Side-chain variants of a nanobody against a spider thyroglobulin type-1 domain protein

The target was a thyroglobulin type-1 domain-containing protein from Araneidae, and the sequence used may represent a single domain of it.

Target sequence: MERRERTDSKCQKDRAQALQDKKNGNKGGFVPRCKKNGDYRRAQCNLSKGVCFCLDPKTGEKTTEDQKGGAQCKSS

Starting nanobody (VHH): EVQLVESGGGLVQPGRSLTLSCAASGFTVSYNYMGWYRQAPGKQRELVAAIDDGDVYYADSVKGRFTISRDNAKNSIYLQMNSLRPEDTALYYCAALSEDPDDLYWGQGTQVTVSS

Folding the sequences together gives this model.
């Protein structure tokens, strides 16, 4: 039985790609943060732009606009 | 669980310095986004400085005057504020991304008042 959950989640793949892009000179790119279960963390921040926003944990789709004053992404 | 406790605020004269501290418990600061925000009376809360992994951010209004730093052994972040101005007067909040709850976590704030 072969499993790839640690490296195969959509979030983990996106993060690995984003980190590689940053290493290759893409300094303005967003690097997503993932939960231990592989889902996206709902609240995310783009440090290069000084903003935060919310994502859908399952799909990684942005659910709010960028927010300079911090993000409020409460699950309920 | 997750707690953020700010300290180091006070009343100071313009041109002086303060160091704010934020002690974290319930998570490790070394890998998480953490930031200092401030809110002055009648104004919207704004990001002042942030650290995420090895990267840092500063708002234009504080560049060259404020420095964010992280001490992993003390599970804390700091904000060194030099050359303080009256416009820096605000309630300063420490914030961190937390997995549980999955949101930005906020401290209660520490007041900084810069008055001649």
């Amino acid at each position: 039985m072969e499993r790839r959950e640690r490296t195969d989640s959509k979030c983990q793949k996106d993060r690995a790609q984003a980190l590689q892009d940053k290493k290759n000179g893409n300094k303005g790119g967003f690097v997503p943060r993932c939960k231990k279960n592989g889902d996206y963390r709902r609240a995310q921040c783009n440090l290069s732009k000084g903003v935060c926003f919310c994502l859908d944990p399952k799909t990684g789709e942005k659910t709010t606009e960028d927010q300079k004053g911090g993000a409020q992404c409460k699950s309920s | 669980e997750v707690q953020l406790v700010e300290s180091g605020g006070g009343l100071v004269q313009p041109g002086r310095s303060l160091t704010l501290s934020c002690a974290a418990s319930g998570f490790t600061v070394s890998y998480n986004y953490m930031g200092w925000y401030r809110q002055a009376p009648g104004k919207q809360r704004e990001l002042v400085a942030a650290i995420d992994d090895g990267d840092v951010y500063y708002a234009d209004s504080v560049k060259g005057r404020f420095t964010i730093s992280r001490d992993n052994a003390k599970n804390s972040i700091y904000l060194q504020m030099n050359s303080l101005r009256p416009e820096d007067t605000a309630l300063y909040y420490c914030a961190a991304l937390s997995e549980d709850p999955d949101d930005l976590y906020w401290g209660q704030g520490t007041q900084v008042t810069v008055s001649s």

Residues are numbered sequentially along each chain, not by an antibody convention. All structures and changes in binding described here were computed, and none was checked by experiment.

The site comprised a basic patch (target Arg33, Lys35, Arg41 and Arg42), a strand from Ala43 to Cys45, a short helix bearing Leu47, and a loop around Gly70 and Cys73. In the starting model, the binder's CDR2 faced target Lys22, Arg33 and Leu47, with CDR1 alongside. CDR3 ran across the basic patch and the strand to the loop, which also met the binder's framework. Each trial made a mutation in the reference, meaning the best design so far, and was compared with it.

Trial 1. E99D, in CDR3, left predicted affinity about the same. Glu99 had rested against target Lys35 and hydrogen-bonded to the backbone of Lys36, whereas the shorter Asp99 formed a salt bridge with target Arg41. One way of engaging the basic patch apparently compensated for the other, and the reference kept Glu99.

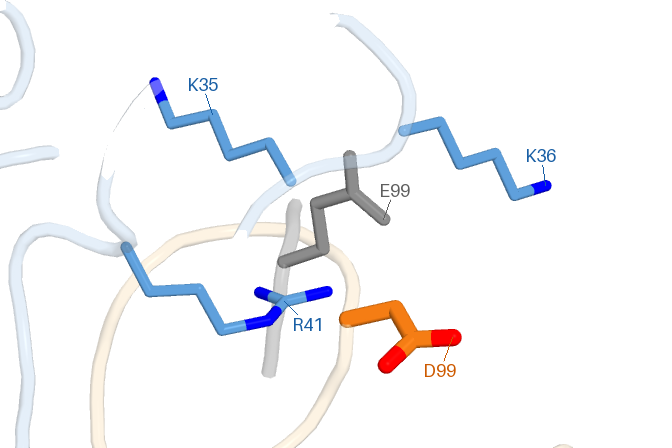
E99D with target Lys35, Lys36 and Arg41, showing the old side chain in gray, the new one in orange and target residues in blue. Only one of the repeated predictions is pictured each time, with dashes for its possible hydrogen bonds; a bond that most other predictions lack is treated as absent in the text.

Trial 2. With V29I, in CDR1, predicted affinity was essentially unchanged. Neither valine nor the slightly larger isoleucine made a lasting contact with the target, so the added carbon probably had little to contribute. Val29 stayed.

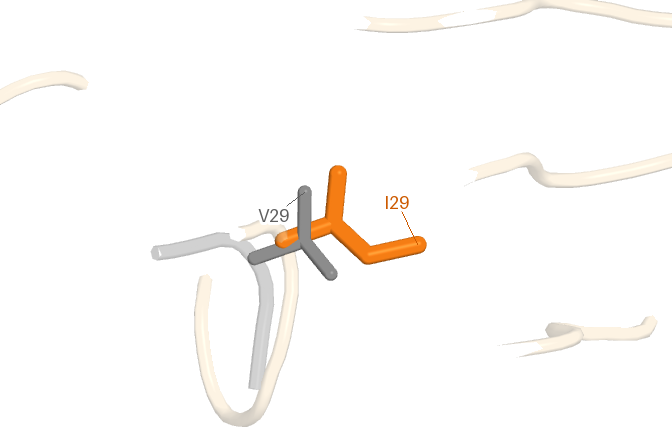
V29I, with no target residue near enough to be drawn.

Trial 3. The CDR2 mutation V56L made no appreciable difference to predicted affinity. Val56 only grazed target Leu47, and leucine did no more despite its longer reach. The mutation was not carried forward.

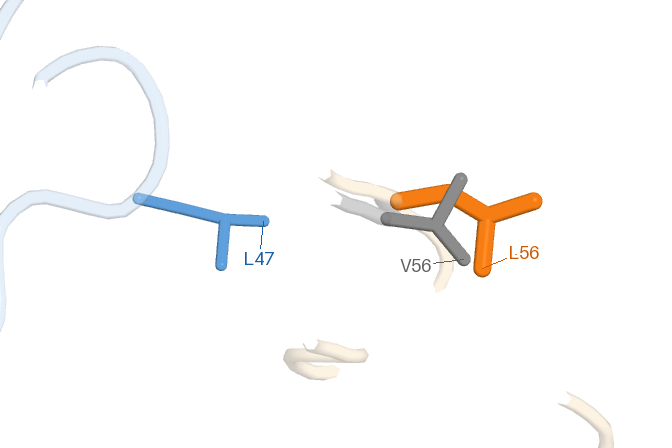
V56L beside target Leu47.

Trial 4. The D52E variant was predicted to bind more tightly and became the reference. In CDR2, Asp52 had formed a salt bridge with target Arg33 and lain against target Leu47; Glu52 kept only the bridge. Binder Leu97 now also packed against Arg33, while binder Tyr31 lost its backbone hydrogen bond to it. The extra methylene may have let the charges pair in a geometry that better suited the surrounding residues.

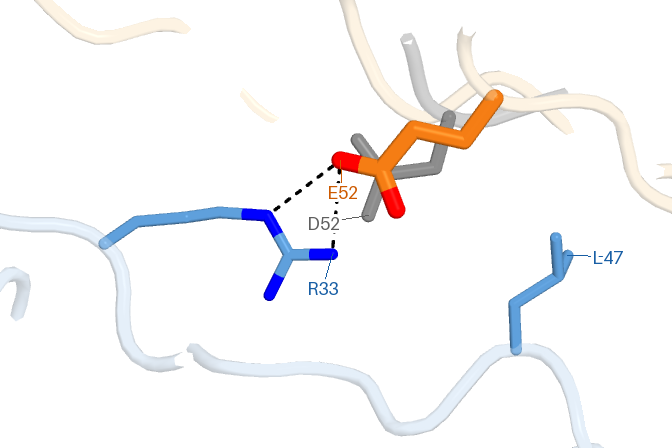
D52E with target Arg33 and Leu47.

Trial 5. D102L, in CDR3, decreased predicted affinity. Asp102 had nestled among target Lys35, Arg41 and Arg42, forming salt bridges with Lys35 and Arg41 and a hydrogen bond to the Arg42 backbone. Leucine retained only packing against Arg42, and binder Leu97 lost contact with target Gln44. A hydrocarbon side chain can neither offset positive charge nor accept a hydrogen bond, which probably accounted for the decrease. Asp102 was retained.

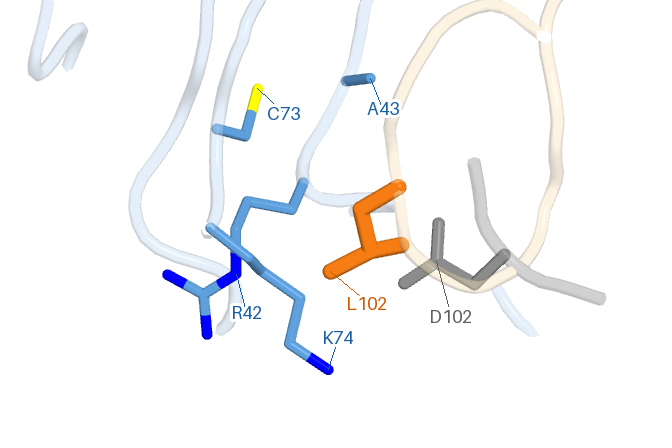
D102L with target Arg42, Ala43, Cys73 and Lys74, the old binder superimposed on the new pose.

Trial 6. Predicted affinity held steady with I51M, in CDR2. Both isoleucine and methionine made only glancing contact with target Leu47. A hydrogen bond appeared between binder Asp102 and the backbone of target Ala43, but it brought no evident benefit, and Ile51 remained.

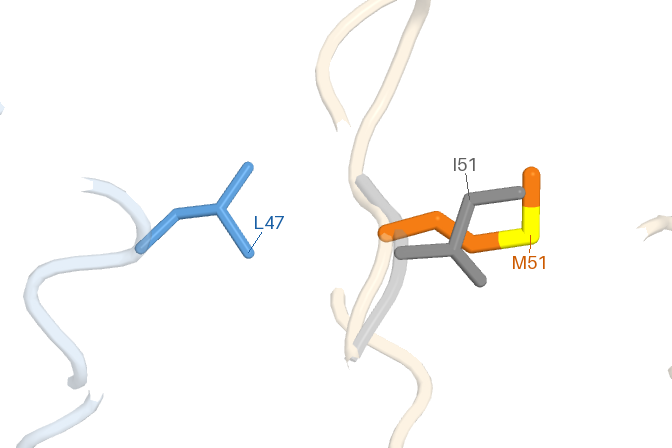
I51M next to target Leu47.

Trial 7. With L97F, in CDR3, predicted affinity fell. Leu97 had packed against target Arg33 and the strand residues Ala43, Gln44 and Cys45. Phenylalanine touched the same residues, so the contacts alone did not explain the result. A larger, rigid ring may have fitted this surface less comfortably, and the reference kept leucine.

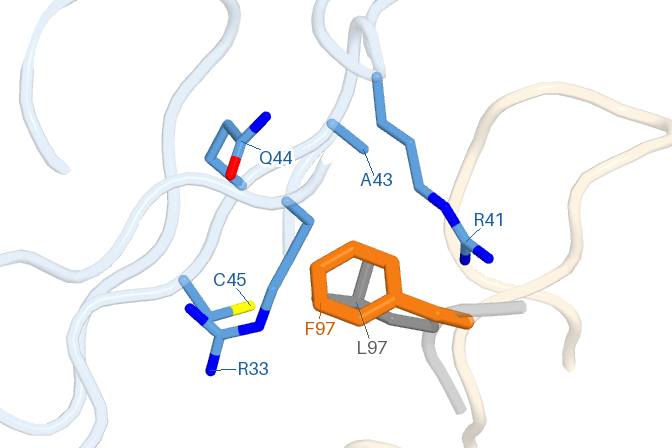
L97F among target Arg33, Arg41, Ala43, Gln44 and Cys45.

Trial 8. D103N, in CDR3, increased predicted affinity and joined Glu52 in the reference. Asp103 had leaned on target Lys74, whereas Asn103 lay against target Gln72 and Cys73 and hydrogen-bonded to the Cys73 backbone. Binder Asp102 also gained a hydrogen bond to the backbone of target Ala43. Aspartate had bonded to Cys73 in the starting model, so that bond alone was an unlikely explanation. A neutral amide may simply have cost less than a carboxylate to withdraw from water against this loop.

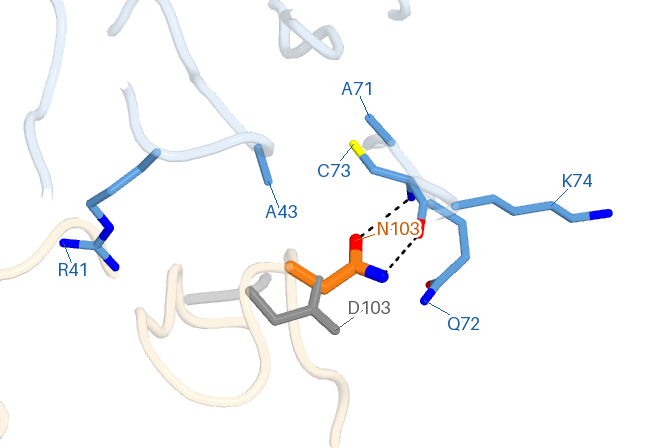
D103N with target Arg41, Ala43, Ala71, Gln72, Cys73 and Lys74.

Trial 9. The E52Y variant was predicted to bind far more weakly. Tyrosine packed against target Arg33 and Leu47 and hydrogen-bonded to target Arg15, but the salt bridge to Arg33 was gone. At target Arg41, binder Glu99 gained a salt bridge while binder Ser98 lost its backbone hydrogen bond. The new contacts apparently could not make up for replacing a well-placed charge with a bulky ring. Glu52 stayed.

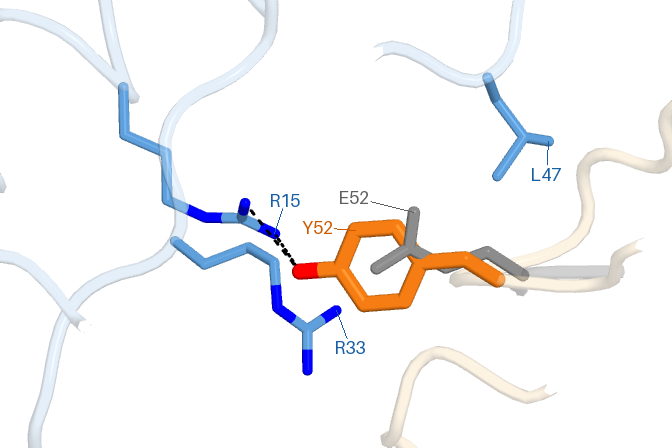
E52Y with target Arg15, Arg33 and Leu47.

Trial 10. Predicted affinity decreased with L104F, in CDR3. Leu104 had rested on target Gly70, and phenylalanine extended that contact to target Cys52. Binder Asp102 gained a salt bridge with target Arg41, but binder Leu97 lost its packing against target Arg33, Gln44 and Cys45. The ring seemed to make room for itself at a neighbor's expense, and the mutation was dropped.

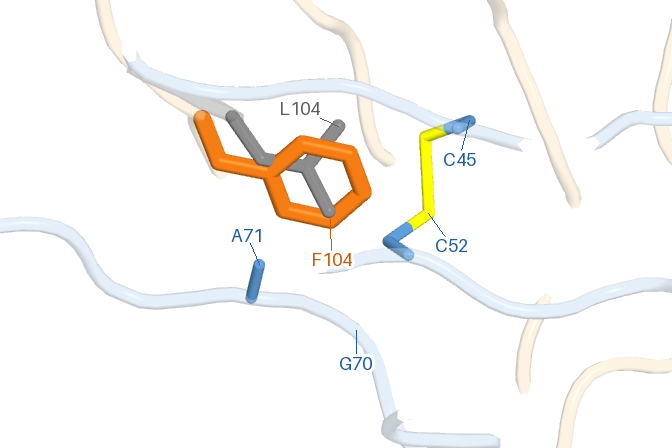
L104F near target Cys45, Cys52, Gly70 and Ala71.

Trial 11. The Y57S variant, altered in CDR2, was predicted to bind about as tightly as the reference. Tyr57 had covered target Leu47, Ser48 and Gly50. Serine touched only Leu47 but added a hydrogen bond to its backbone, which may have offset the smaller contact surface. The ring thus appeared dispensable, although the reference kept it.

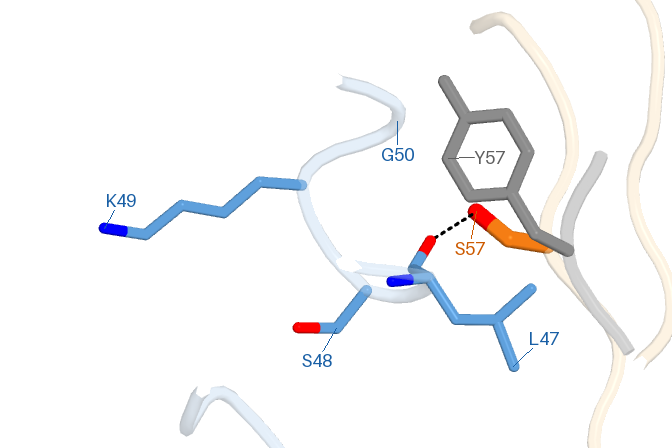
Y57S with target Leu47, Ser48, Lys49 and Gly50.

Trial 12. L97T lowered predicted affinity. Leucine's packing against target Arg33 and the strand, and its backbone hydrogen bond to target Arg41, gave way to faint contacts with Arg41, Ala43 and Cys45. Binder Ser98 and Asp102 also lost hydrogen bonds, and new contacts from binder Asn32, Tyr33 and Asp53 did not compensate. Threonine was probably too short and polar to cover the strand, and Leu97 remained.

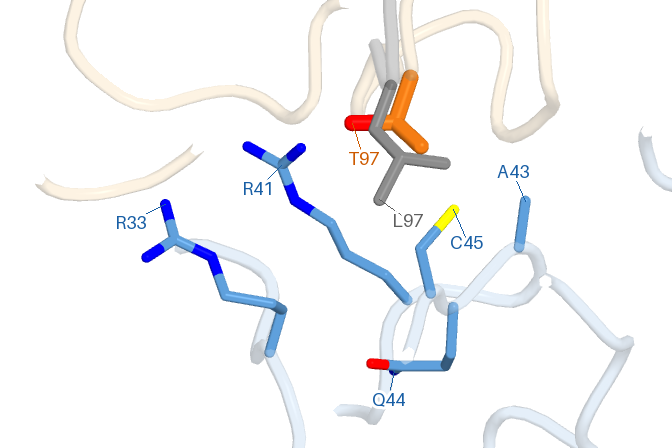
L97T with target Arg33, Arg41, Ala43, Gln44 and Cys45.

Trial 13. With E52A, the nanobody was predicted to bind more weakly. Alanine gave up the salt bridge and merely brushed target Arg33 and Leu47, and binder Leu97 lost contact with Arg33. Binder Asp53 formed salt bridges with target Arg15 and Arg33, and binder Tyr31 regained its backbone hydrogen bond to Arg33. That a neighboring acid did not restore predicted affinity suggested that the placement of the charge mattered. The reference kept Glu52.

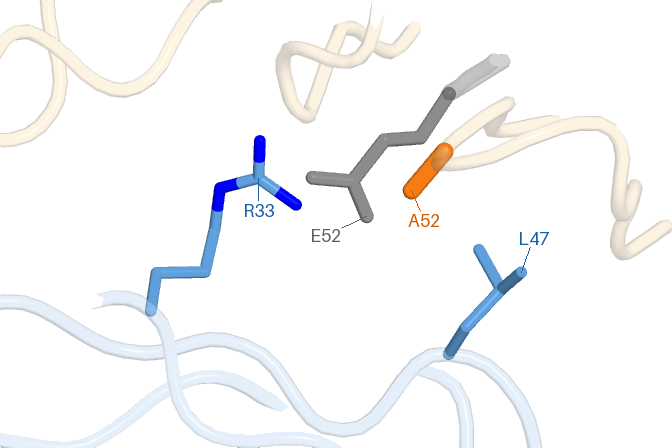
E52A beside target Arg33 and Leu47.

Trial 14. Predicted affinity fell sharply with D102Y. Aspartate's salt bridge to target Lys35 and its hydrogen bonds to the backbone of Arg42 and Ala43 disappeared. Tyrosine instead lay against target Ala43 and Cys73 and hydrogen-bonded to the Ala71 backbone. The whole nanobody shifted, and its framework residues Tyr37, Arg45 and Leu47 lost contacts with target Gly70, Gly69 and Gly50, respectively. Asp102, which was retained, probably helped to hold the binder in register.

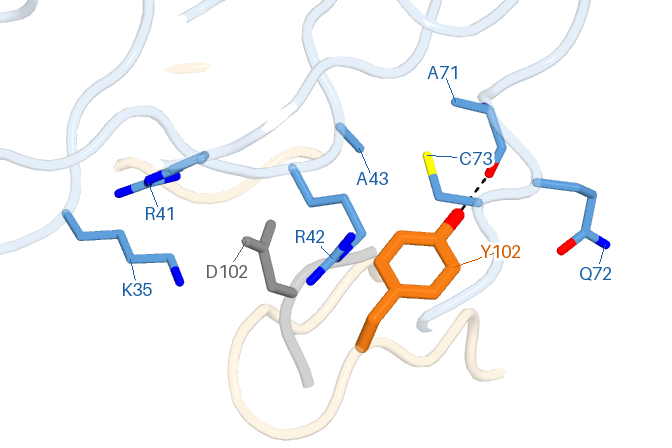
D102Y with target Lys35, Arg41, Arg42, Ala43, Ala71, Gln72 and Cys73.

Trial 15. N103L decreased predicted affinity. Leucine still touched target Cys73 but lost the hydrogen bond to its backbone and the contact with Gln72. Binder Asp102 lost its bond to target Ala43, while binder Tyr33 and Asp55 gained some packing. Neutrality alone therefore seemed insufficient at position 103, where a polar group able to pair with the target backbone probably also mattered. Asn103 stayed.

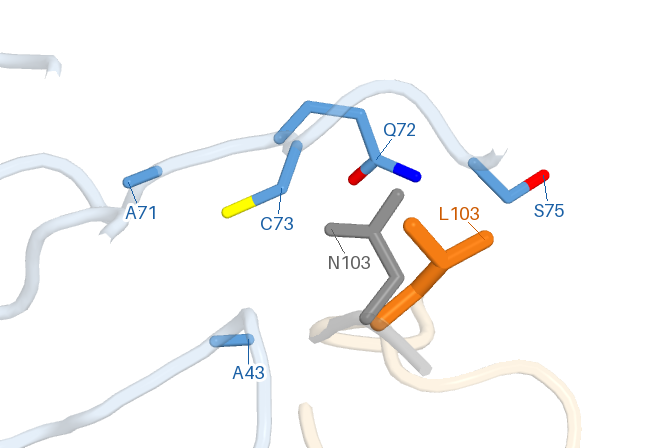
N103L with target Ala43, Ala71, Gln72, Cys73 and Ser75.

Trial 16. With S98L, in CDR3, predicted affinity rose, and the variant became the reference. Serine and leucine made the same hydrogen bond to target Arg41 through their backbone, so no new side-chain contact explained the rise. Elsewhere, binder Trp106 gained a hydrogen bond to target Gln72 and binder Asp55 settled against target Leu47, while binder Asp102 lost its bond to target Ala43. Leucine may have acted indirectly, by adjusting the conformation of CDR3.

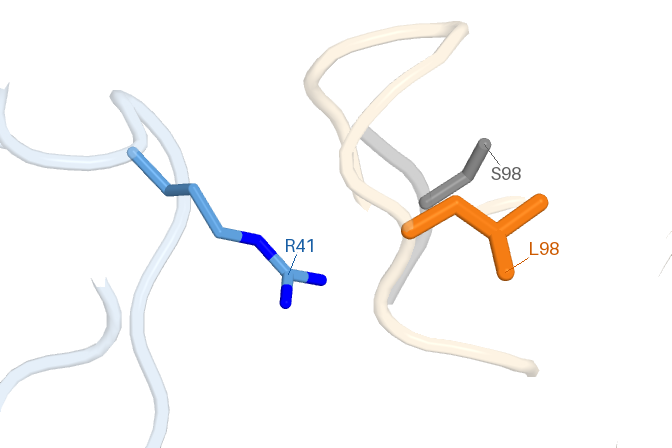
S98L beside target Arg41.

Trial 17. L97Y caused a large decrease in predicted affinity. Tyrosine kept contact with target Ala43 and Cys45 but left Arg33, Arg41 and Gln44, reaching instead to target Cys52 and hydrogen-bonding to the Ala71 backbone. CDR2 gained contacts, but binder Glu99 and Asp102 no longer packed against target Arg41, and binder Arg45 lost its hydrogen bond to target Gly69. As with phenylalanine, the ring was probably too large, and the hydroxyl may have drawn it further out of place. Leu97 was kept.

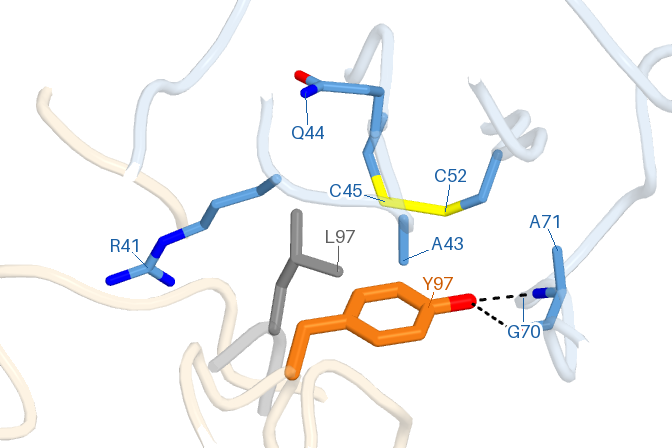
L97Y with target Arg41, Ala43, Gln44, Cys45, Cys52, Gly70 and Ala71.

Trial 18. V56K left predicted affinity much as it was. Lysine, like valine, only skimmed target Leu47. Even a positive charge was tolerated against this basic target, presumably because the position lay at the margin of the interface. The reference retained Val56.

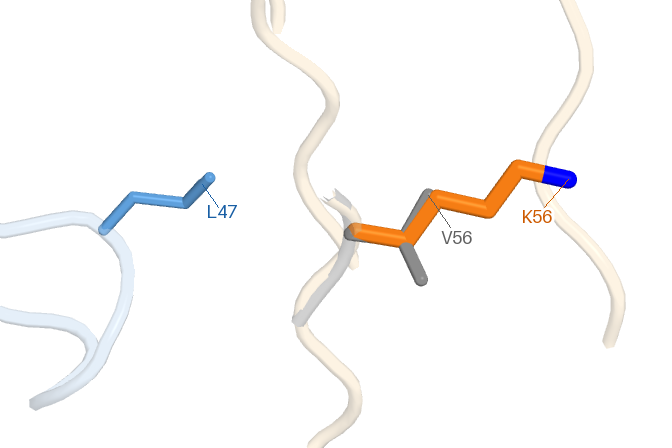
V56K next to target Leu47.

Trial 19. Predicted affinity fell with N103D, which restored the starting residue. Aspartate still packed against target Cys73 and hydrogen-bonded to the backbone of Cys73 and Lys74, but it lost asparagine's contact with target Gln72. The hydrogen bond from binder Trp106 to Gln72 also disappeared. In agreement with trial 8, a neutral amide seemed to suit this loop better even when the acid could form hydrogen bonds, and Asn103 remained.

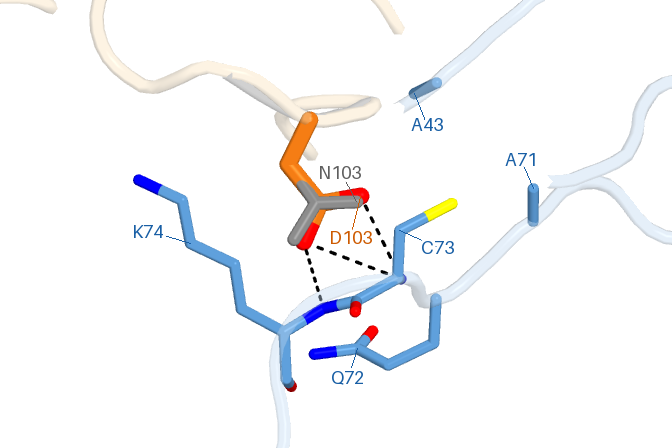
N103D with target Ala43, Ala71, Gln72, Cys73 and Lys74.

The best design overall was the reference from trial 16, carrying D52E, S98L and D103N. It was predicted to bind far more tightly than the starting nanobody, and its interface was modeled with confidence.

Final sequence: EVQLVESGGGLVQPGRSLTLSCAASGFTVSYNYMGWYRQAPGKQRELVAAIEDGDVYYADSVKGRFTISRDNAKNSIYLQMNSLRPEDTALYYCAALLEDPDNLYWGQGTQVTVSS

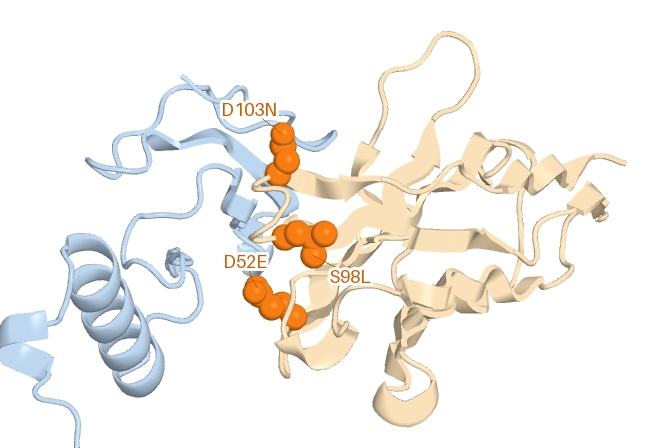
The final complex, with the target in pale blue, the binder in pale orange and the side chains that differ from the start as orange spheres.

Against this target, the predictions favored well-placed acids facing the basic patch: glutamate at binder position 52 for target Arg33, and aspartate at 102 among target Lys35, Arg41 and Arg42. They favored medium-sized aliphatic side chains on the uncharged surfaces, with binder Leu97 over the strand and Leu104 on target Gly70. Position 103 was best served by a neutral, hydrogen-bonding asparagine against target Gln72 and Cys73, and leucine was preferred to serine at 98, probably for an indirect reason. Binder Tyr33 and Asp55 and framework residues Tyr37, Arg45, Leu47 and Trp106 also contacted the target but were never varied, while positions 29, 51, 56, 57 and 99 tolerated the mutations tried. The predictions argued against removing the acid at 52 or 102, shrinking 97 to threonine, or placing aspartate or leucine at 103. They also disfavored aromatic rings at 52, 97, 102 and 104, even where a ring made new contacts of its own.